A methionine on a helix, followed closely by a glycine and a pair of alanines, marked the site we will be looking at. It offered a nonpolar patch bordered by charged side chains, and it belonged to a DUF4878 domain-containing protein from Alcaligenaceae.

The target sequence was: MSFGFFLTACGGSSKPYEKTAIEFIEAMYNGQGDKVQKMIYIPAEELKEPGIEEMVKGKMAAAAHDAKKQADQYGGLKNVTVLESSHDESGKRADVRLALAFKNGPEGSREERVDLIKDGSTWKVNLD

The binder, a nanobody, began as: EVQLVESGGGLVQAGGSLRLSCVASGISIENDALAWYRQPPGNERDWVATIYQGYPYYADSVKGRFTVSRDNAKNTLYLQMNSLEPEDTATYYCWDFDARIWGQGTLVTVSS

The two are predicted to dock like this:
């Protein structure tokens, strides 16, 4: 029984929270504020506040605009790579550290850290 | 003590203008997402505008008439309200999303 072919299959980003973190960073640095805001975890107690979703939408639109402006200085985002990740004992909280490469990027990689909370069956980004 | 204090409200005729201020003390607002909300008499509080890192975002009902801005040196958030209508009558609140702090509100009354 060869274990090697299964190791090759496990080499990608099979972990859902890693995939969510990559998608979040890609959306951010491509200026996709609408996509980004839908990925944000809003605690149930905050959801009762009128206009909270619009507030988050505004903040994320601004953040994505700034991230895209930064990427465009270097020709745009090229790729995003997971450096390391972990989850808590419950499997409902995760932390992902990522390296960003830009098409005409500076020497050395940019790093981002994304905190995630599992909301039902879906991973969301925690801004806290 | 950490506070947000609104001012500049008052009675204004329809078609008029007002500028609201929200002065923060005890915190710096420079890196925070800030918003204006309003509560019409007898109704729920509604979102009006957000500003983060110099990028404003507006509710459809006020777009083109209201302008949100800030002066970091004065630690102050502003709302310029032009072409006011009676439907704009409300208590206006500033909110620091990142600090989770509300102001006490300033009343705007627009008469026809």

All structures and effects here came from computation, and none from experiment. Numbering ran sequentially along each chain, without an antibody numbering scheme.

At the outset, the nanobody's CDR3 lay against the target's Ile52, Met55 and Lys59, while CDR2 reached along the helix to His65 and Asp66. Each candidate was made from, and compared with, the best design so far, which I will call the parent sequence.

The first candidate had tryptophan in place of Tyr52, a CDR2 residue that rested on the target's Lys59 and Ala62. Predicted affinity decreased. No reliable binding pose emerged, perhaps because the larger ring needed more room than the helix allowed.

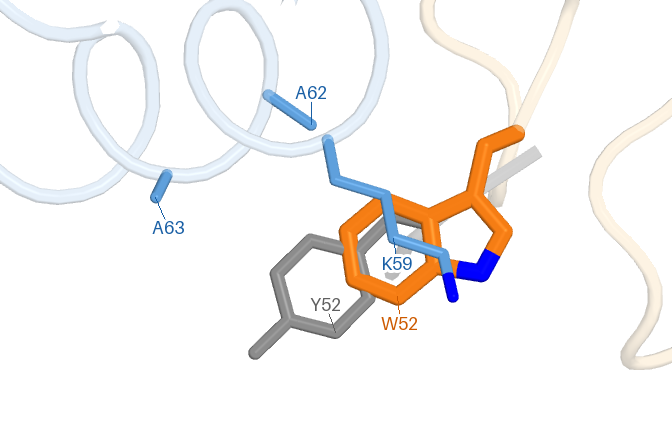
Tryptophan in place of Tyr52 near the target's Lys59 and Ala62, with the old side chain gray, the new one orange and target residues blue. Each close-up shows one of several predicted models, with close polar atoms joined by dashes; only those that persist from model to model count as bonds in the text.

Next came phenylalanine in place of Ala33, leucine in place of Tyr52, and methionine in place of both Trp95 and Phe97. Ala33, in CDR1, and Tyr52 had touched the target's Lys59, while the two CDR3 rings had covered its Ile52 and Met55. The combination was predicted to be deleterious. Its placement was uncertain, and no single substitution could be blamed.

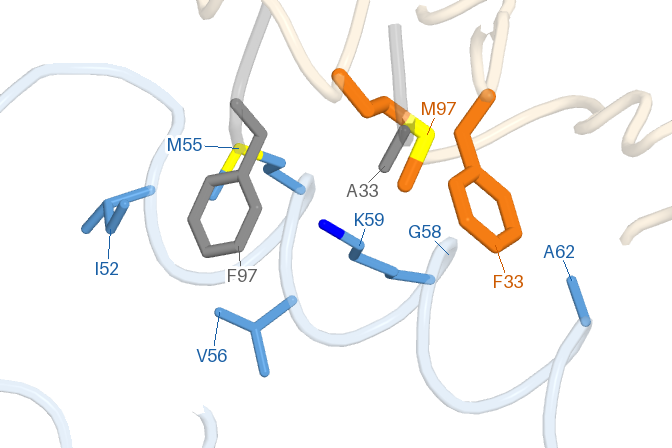
Methionine in place of Phe97 and phenylalanine in place of Ala33, near the target's Ile52, Met55 and Lys59.

Lysine was then tried in place of Thr50, a CDR2 residue lying against the target's Met55. This was computed to be unfavorable, and the complex could not be modelled with confidence. A long, charged side chain was probably hard to bury beside methionine.

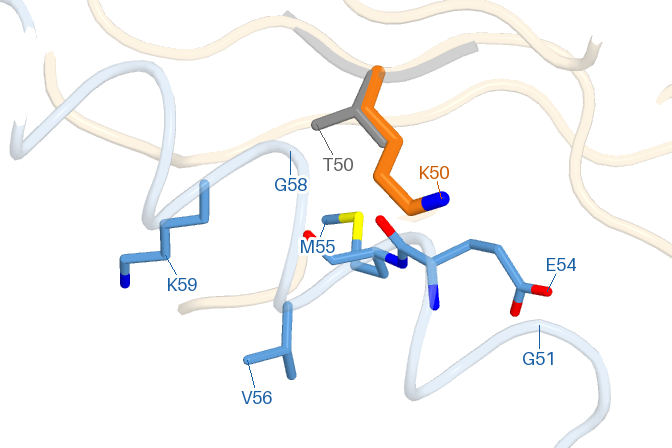
Lysine in place of Thr50, overlaid on the parent's pose near the target's Glu54 and Met55.

Another candidate put valine in place of Tyr52, removing the ring that met the target's Lys59 and Ala62. Predicted affinity increased greatly, and this became the parent sequence. Valine sat against the target's Gly58 and Lys59. Glycine leaves a helix backbone exposed, so a compact side chain may have allowed a closer fit. Elsewhere, the nanobody's Trp47 gained the target's Pro50, while its Tyr55, Trp95 and Arg100 lost contact with His65, Met55 and Glu46, respectively.

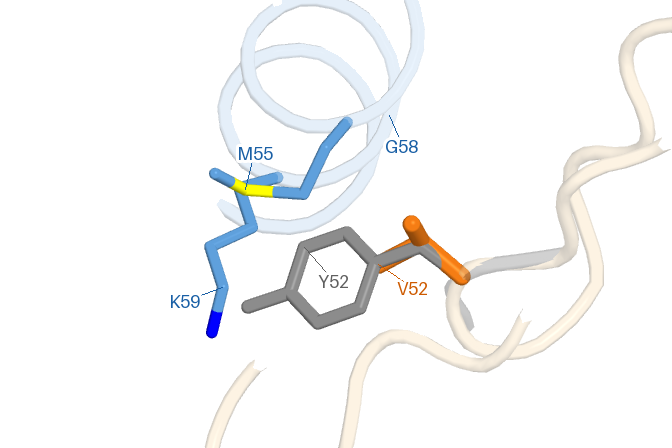
Valine in place of Tyr52 near the target's Gly58 and Lys59, with the old binder overlaid on the new pose.

In this parent, Thr50 only grazed the target's Gly51 and Met55. Valine in place of Thr50 gave a much poorer predicted binder. The valine did settle against Met55, a reasonable nonpolar pairing, so the contacts did not explain the loss.

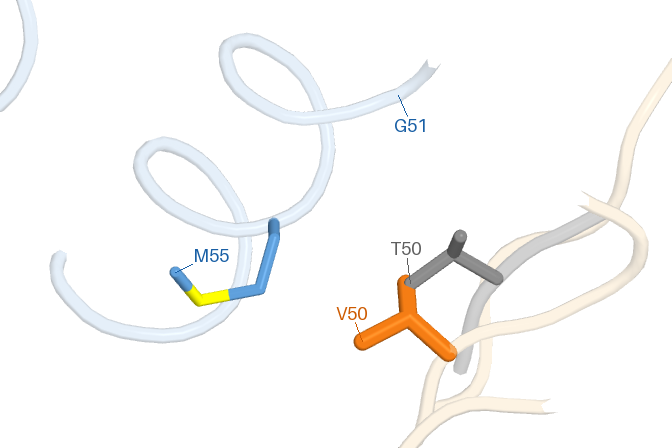
Valine in place of Thr50, beside the target's Gly51 and Met55.

Over in CDR3, tryptophan went in place of Phe97, which at this stage leaned on the target's Met55. The substitution was predicted to be damaging. Tryptophan reached the target's Ile52 as well as Met55, but its shape may have suited the patch less well.

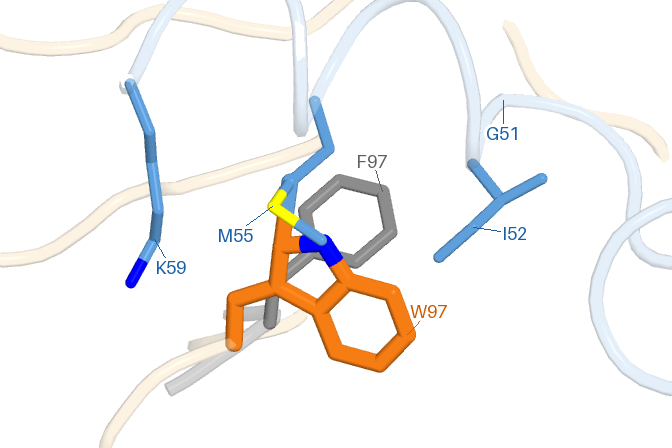
Tryptophan in place of Phe97, near the target's Ile52 and Met55.

The following candidate combined threonine in place of Ser28, valine in place of Thr50, glutamine in place of Gly54 and phenylalanine in place of Tyr55. Ser28 and Gly54 had no stable target contacts, Thr50 had only glancing ones, and Tyr55 lay on the target's Ala61 and Ala62. It was a better predicted binder, and all four substitutions passed into the parent sequence.

Thr28 still made no lasting contact, but Val50 met the target's Glu54 and Met55. Phe55 covered both alanines and the target's His65, Gln54 hydrogen-bonded to that histidine, and the nanobody's unchanged Gln53 gained a hydrogen bond to the target's Asp66. This comparison could not divide the credit, though it showed that Val50, unfavorable alone, could belong to a favorable combination.

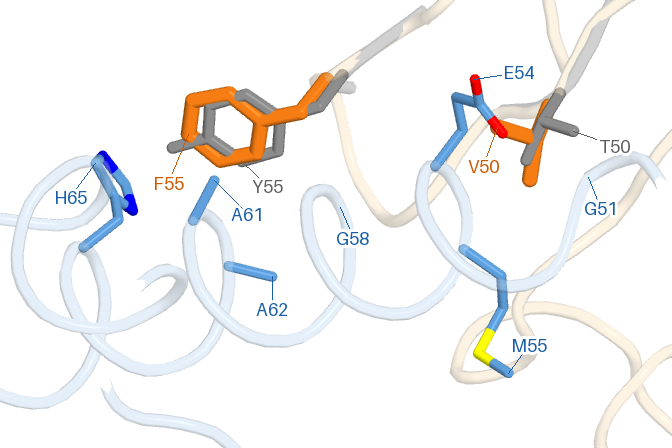
Phenylalanine in place of Tyr55 and valine in place of Thr50, along the target's Glu54, Met55, Ala61, Ala62 and His65.

Then came phenylalanine in place of Ala33, glycine in place of Gln53, serine in place of Phe97 and valine in place of Asp98. On the target, Ala33 had touched Lys59, Gln53 had met Ala62 and Asp66, Phe97 had covered Ile52 and Met55, and Asp98 had formed a salt bridge with Lys59. Predicted affinity decreased sharply, with no dependable pose. Giving up polar and nonpolar contacts together was a plausible cause.

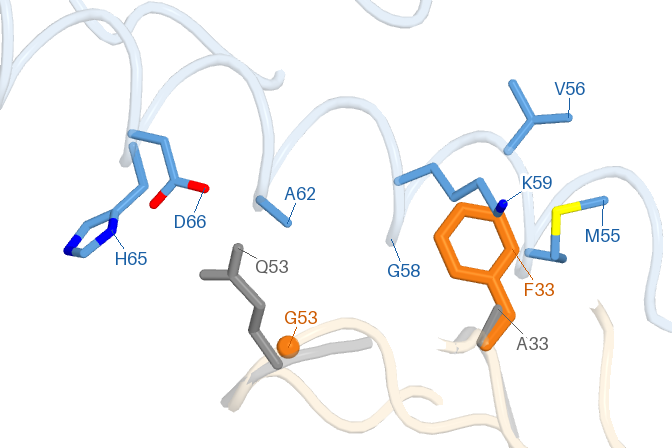
Phenylalanine in place of Ala33 and glycine in place of Gln53, overlaid on the parent's pose near the target's Lys59, Ala62 and Asp66.

What about tyrosine in place of Phe55, the ring on the target's Ala61, Ala62 and His65? That reversion was computed to be strongly unfavorable. Tyrosine kept the alanines but lost the histidine, and the nanobody's Gln53 lost its bond to the target's Asp66. Only a hydroxyl had been added, which suggested that accommodating it disturbed this end of CDR2.

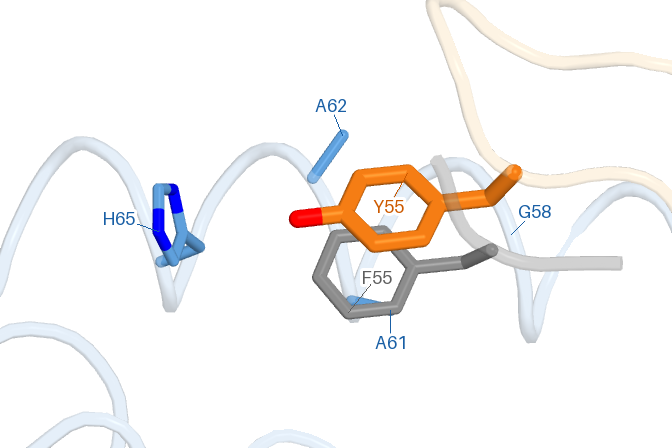
Tyrosine in place of Phe55, beside the target's Ala61, Ala62 and His65.

Threonine was tried in place of Phe97, whose ring spanned the target's Ile52 and Met55. The result was a far poorer predicted binder. Threonine merely brushed the target's Met55 and Lys59, and was probably too short and polar to cover the patch.

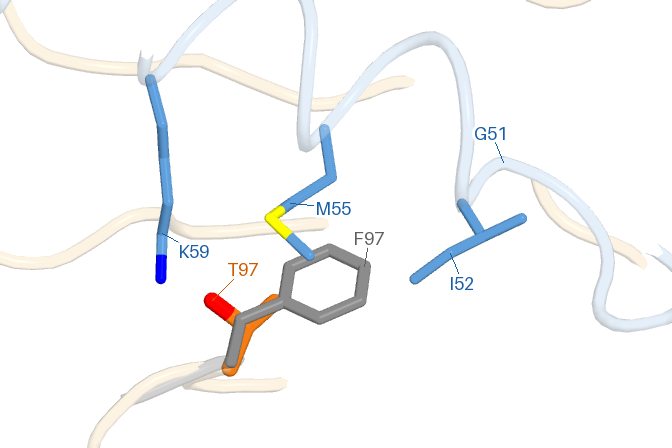
Threonine in place of Phe97, near the target's Ile52, Met55 and Lys59.

A further candidate carried isoleucine in place of Val52, tyrosine in place of Phe55, glutamine in place of Tyr57 and threonine in place of Asp98. The three CDR2 residues had lined the target helix from Glu54 to His65, and Asp98 had paired with its Lys59. The set was predicted to be highly deleterious, and its pose was unresolved. Tyrosine at 55 had been costly alone, but the others could have contributed.

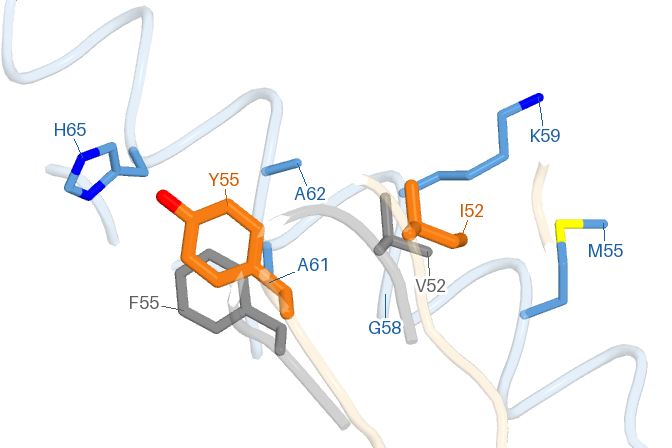
Isoleucine in place of Val52 and tyrosine in place of Phe55, near the target's Gly58, Lys59, Ala62 and His65.

Next, glycine went in place of Gln53, tryptophan in place of Phe55, leucine in place of Phe97 and asparagine in place of Asp98. The old residues had engaged the target's Asp66, His65, Met55 and Lys59, respectively, among others. Predicted affinity decreased steeply. With no trustworthy pose, I can only suggest that losing a hydrogen bond and a charge pair played a part.

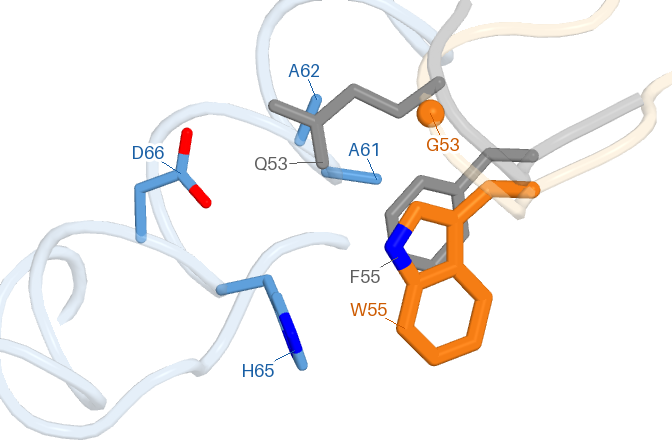
Tryptophan in place of Phe55 and glycine in place of Gln53, near the target's Ala62, His65 and Asp66.

Another set placed threonine in place of Val52, isoleucine in place of Gln53, tyrosine in place of Phe97 and tryptophan in place of Asp98. These positions had covered the target's Ile52, Met55 and Gly58 and bonded to its Lys59 and Asp66. This was computed to be very unfavorable, and the nanobody found no convincing placement. Adding hydroxyls at nonpolar contacts while removing polar partners may have mismatched the surface.

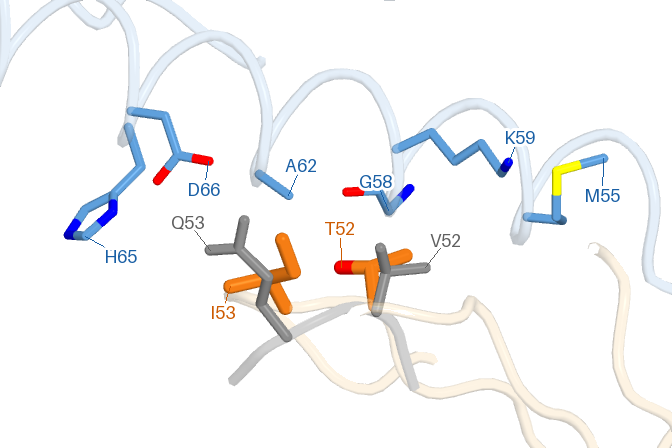
Threonine in place of Val52 and isoleucine in place of Gln53, overlaid on the parent's pose near the target's Gly58, Lys59 and Asp66.

Within CDR2, one candidate had threonine in place of Val50, isoleucine in place of Gln54, and tyrosine in place of both Val52 and Phe55. The valines had sat on the target's Glu54, Met55, Gly58 and Lys59, while Gln54 and Phe55 had met its His65. Predicted affinity decreased markedly. Thr50 lost the target's Glu54, Ile54 made no stable contact, and Tyr55 lost the target's Ala61. Tyr52 added the target's Ala62, which apparently did not compensate.

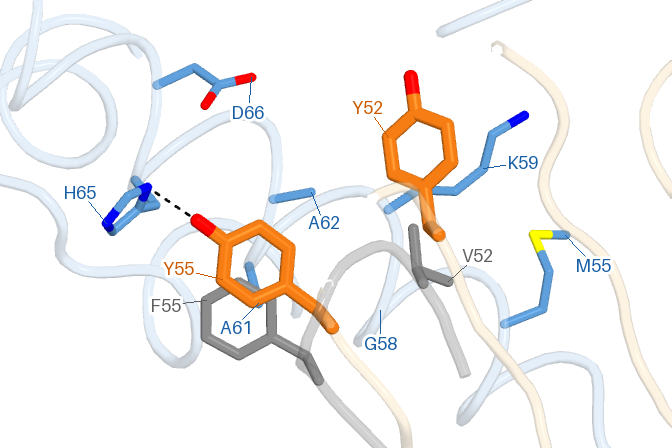
Tyrosine in place of both Phe55 and Val52, near the target's Gly58, Lys59, Ala62 and His65.

We then had isoleucine in place of Val52, arginine in place of Gln53, valine in place of Phe97 and asparagine in place of Asp98. The outgoing residues had touched the target's Ile52, Met55, Gly58, Lys59, Ala62 and Asp66. Together these substitutions were predicted to be severely damaging. The pose was too uncertain to interpret, though the missing CDR3 ring and charge were reasonable suspects.

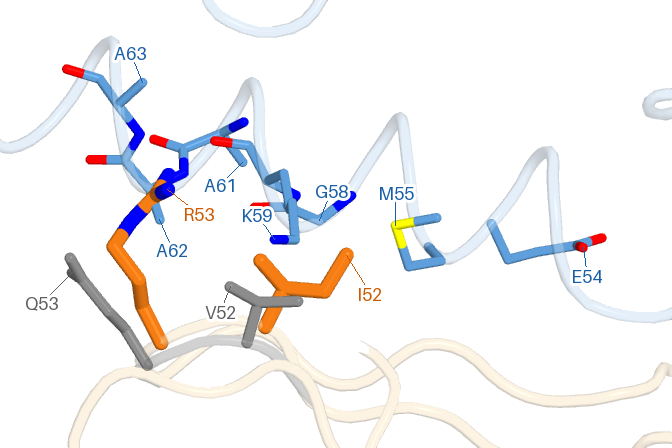
Isoleucine in place of Val52 and arginine in place of Gln53, overlaid on the parent's pose near the target's Gly58, Lys59 and Ala62.

Tryptophan in place of Asp98, by itself, changed the salt-bridge partner of the target's Lys59. It made a much poorer predicted binder. Tryptophan found no lasting contact, and the nanobody's Gln53 also lost its bond to the target's Asp66. The lysine seemed better served by a negative charge here than by a large ring.

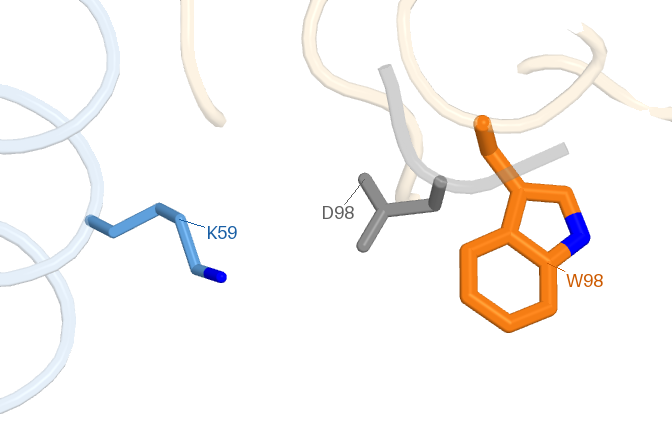
Tryptophan in place of Asp98, near the target's Lys59.

Leucine in place of Phe97 kept a nonpolar side chain at the position facing the target's Ile52 and Met55. Predicted affinity decreased substantially. Leucine touched the target's Met55 and Lys59 but missed Ile52. The nanobody's Val52 gained the target's Ala62, while its Trp47 lost Pro50 and its Val50 and Tyr57 lost Glu54. The phenyl ring may therefore have helped seat the whole nanobody.

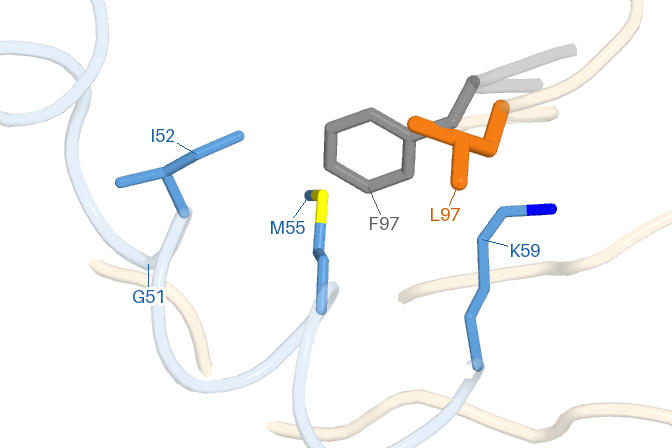
Leucine in place of Phe97, near the target's Ile52, Met55 and Lys59.

Glutamine in place of Asp32 was combined with proline in place of Gln54 and tyrosine in place of both Val52 and Phe55. Asp32 had no stable contact, Val52 lay on the target's Gly58 and Lys59, and the other two engaged its His65. The candidate was computed to be strongly unfavorable. Gln32 and Pro54 made no steady contacts, Tyr52 traded the target's Gly58 for Ala62, and Gln53 lost the target's Ala62 and Asp66. Tyr55 hydrogen-bonded to the target's His65, apparently too little to offset the rest.

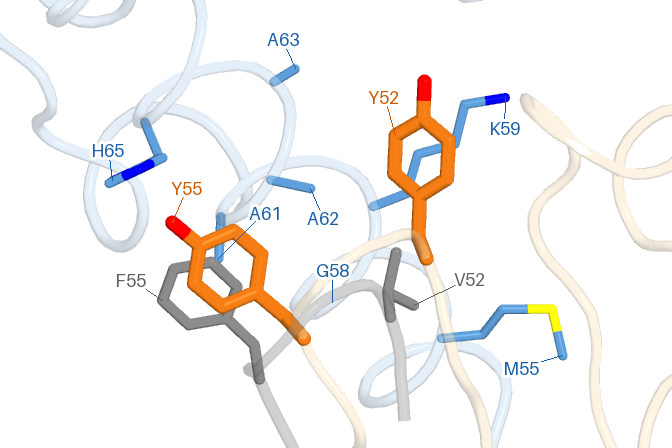
Tyrosine in place of both Phe55 and Val52, beside the target's Lys59, Ala61, Ala62 and His65.

Arginine was tried in place of Val52, which sat against the target's Gly58 and Lys59. This was predicted to be highly deleterious, and no reliable pose remained. Arginine probably brought too much bulk, along with a positive charge next to the lysine.

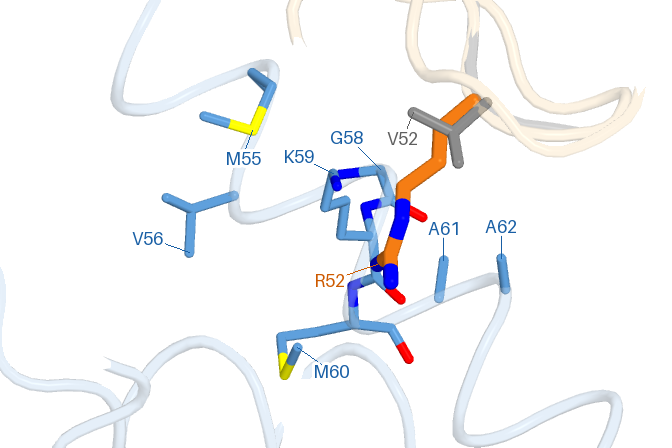
Arginine in place of Val52, overlaid on the parent's pose near the target's Gly58 and Lys59.

The best design overall was thus the one carrying Thr28, Val50, Val52, Gln54 and Phe55. It had a confidently modelled interface and was a far better predicted binder than the starting nanobody.

Its sequence was: EVQLVESGGGLVQAGGSLRLSCVASGITIENDALAWYRQPPGNERDWVAVIVQQFPYYADSVKGRFTVSRDNAKNTLYLQMNSLEPEDTATYYCWDFDARIWGQGTLVTVSS

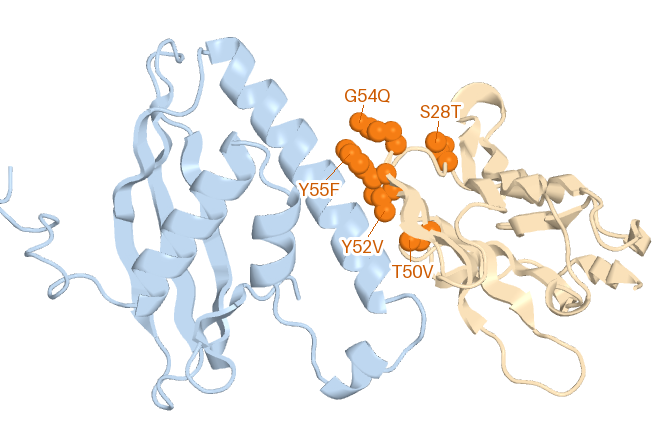
The final complex, with the target pale blue, the binder pale orange and side chains that differ from the start as orange spheres.

So what did this target want? The predictions favored a compact, nonpolar valine at nanobody position 52, against the target's Gly58 and Lys59. They favored phenylalanine at 97 over the target's Ile52 and Met55, phenylalanine at 55 over its Ala61, Ala62 and His65, and an acidic residue at 98 to pair with its Lys59.

Glutamines at nanobody positions 53 and 54 supplied modelled hydrogen bonds to the target's Asp66 and His65, though neither was tested alone, and valine at 50 was favored only in combination. The nanobody's Ala33, Tyr37, Trp47 and Tyr57 completed the interface, without separate tests of their own.

The predictions argued against bulky or positive side chains at nanobody position 52, lysine at 50, an added hydroxyl at 55, a smaller or larger residue at 97, and trading the charge at 98 for a ring. On the whole, they favored closely fitted nonpolar side chains along the helix, with polar partners for its polar edges.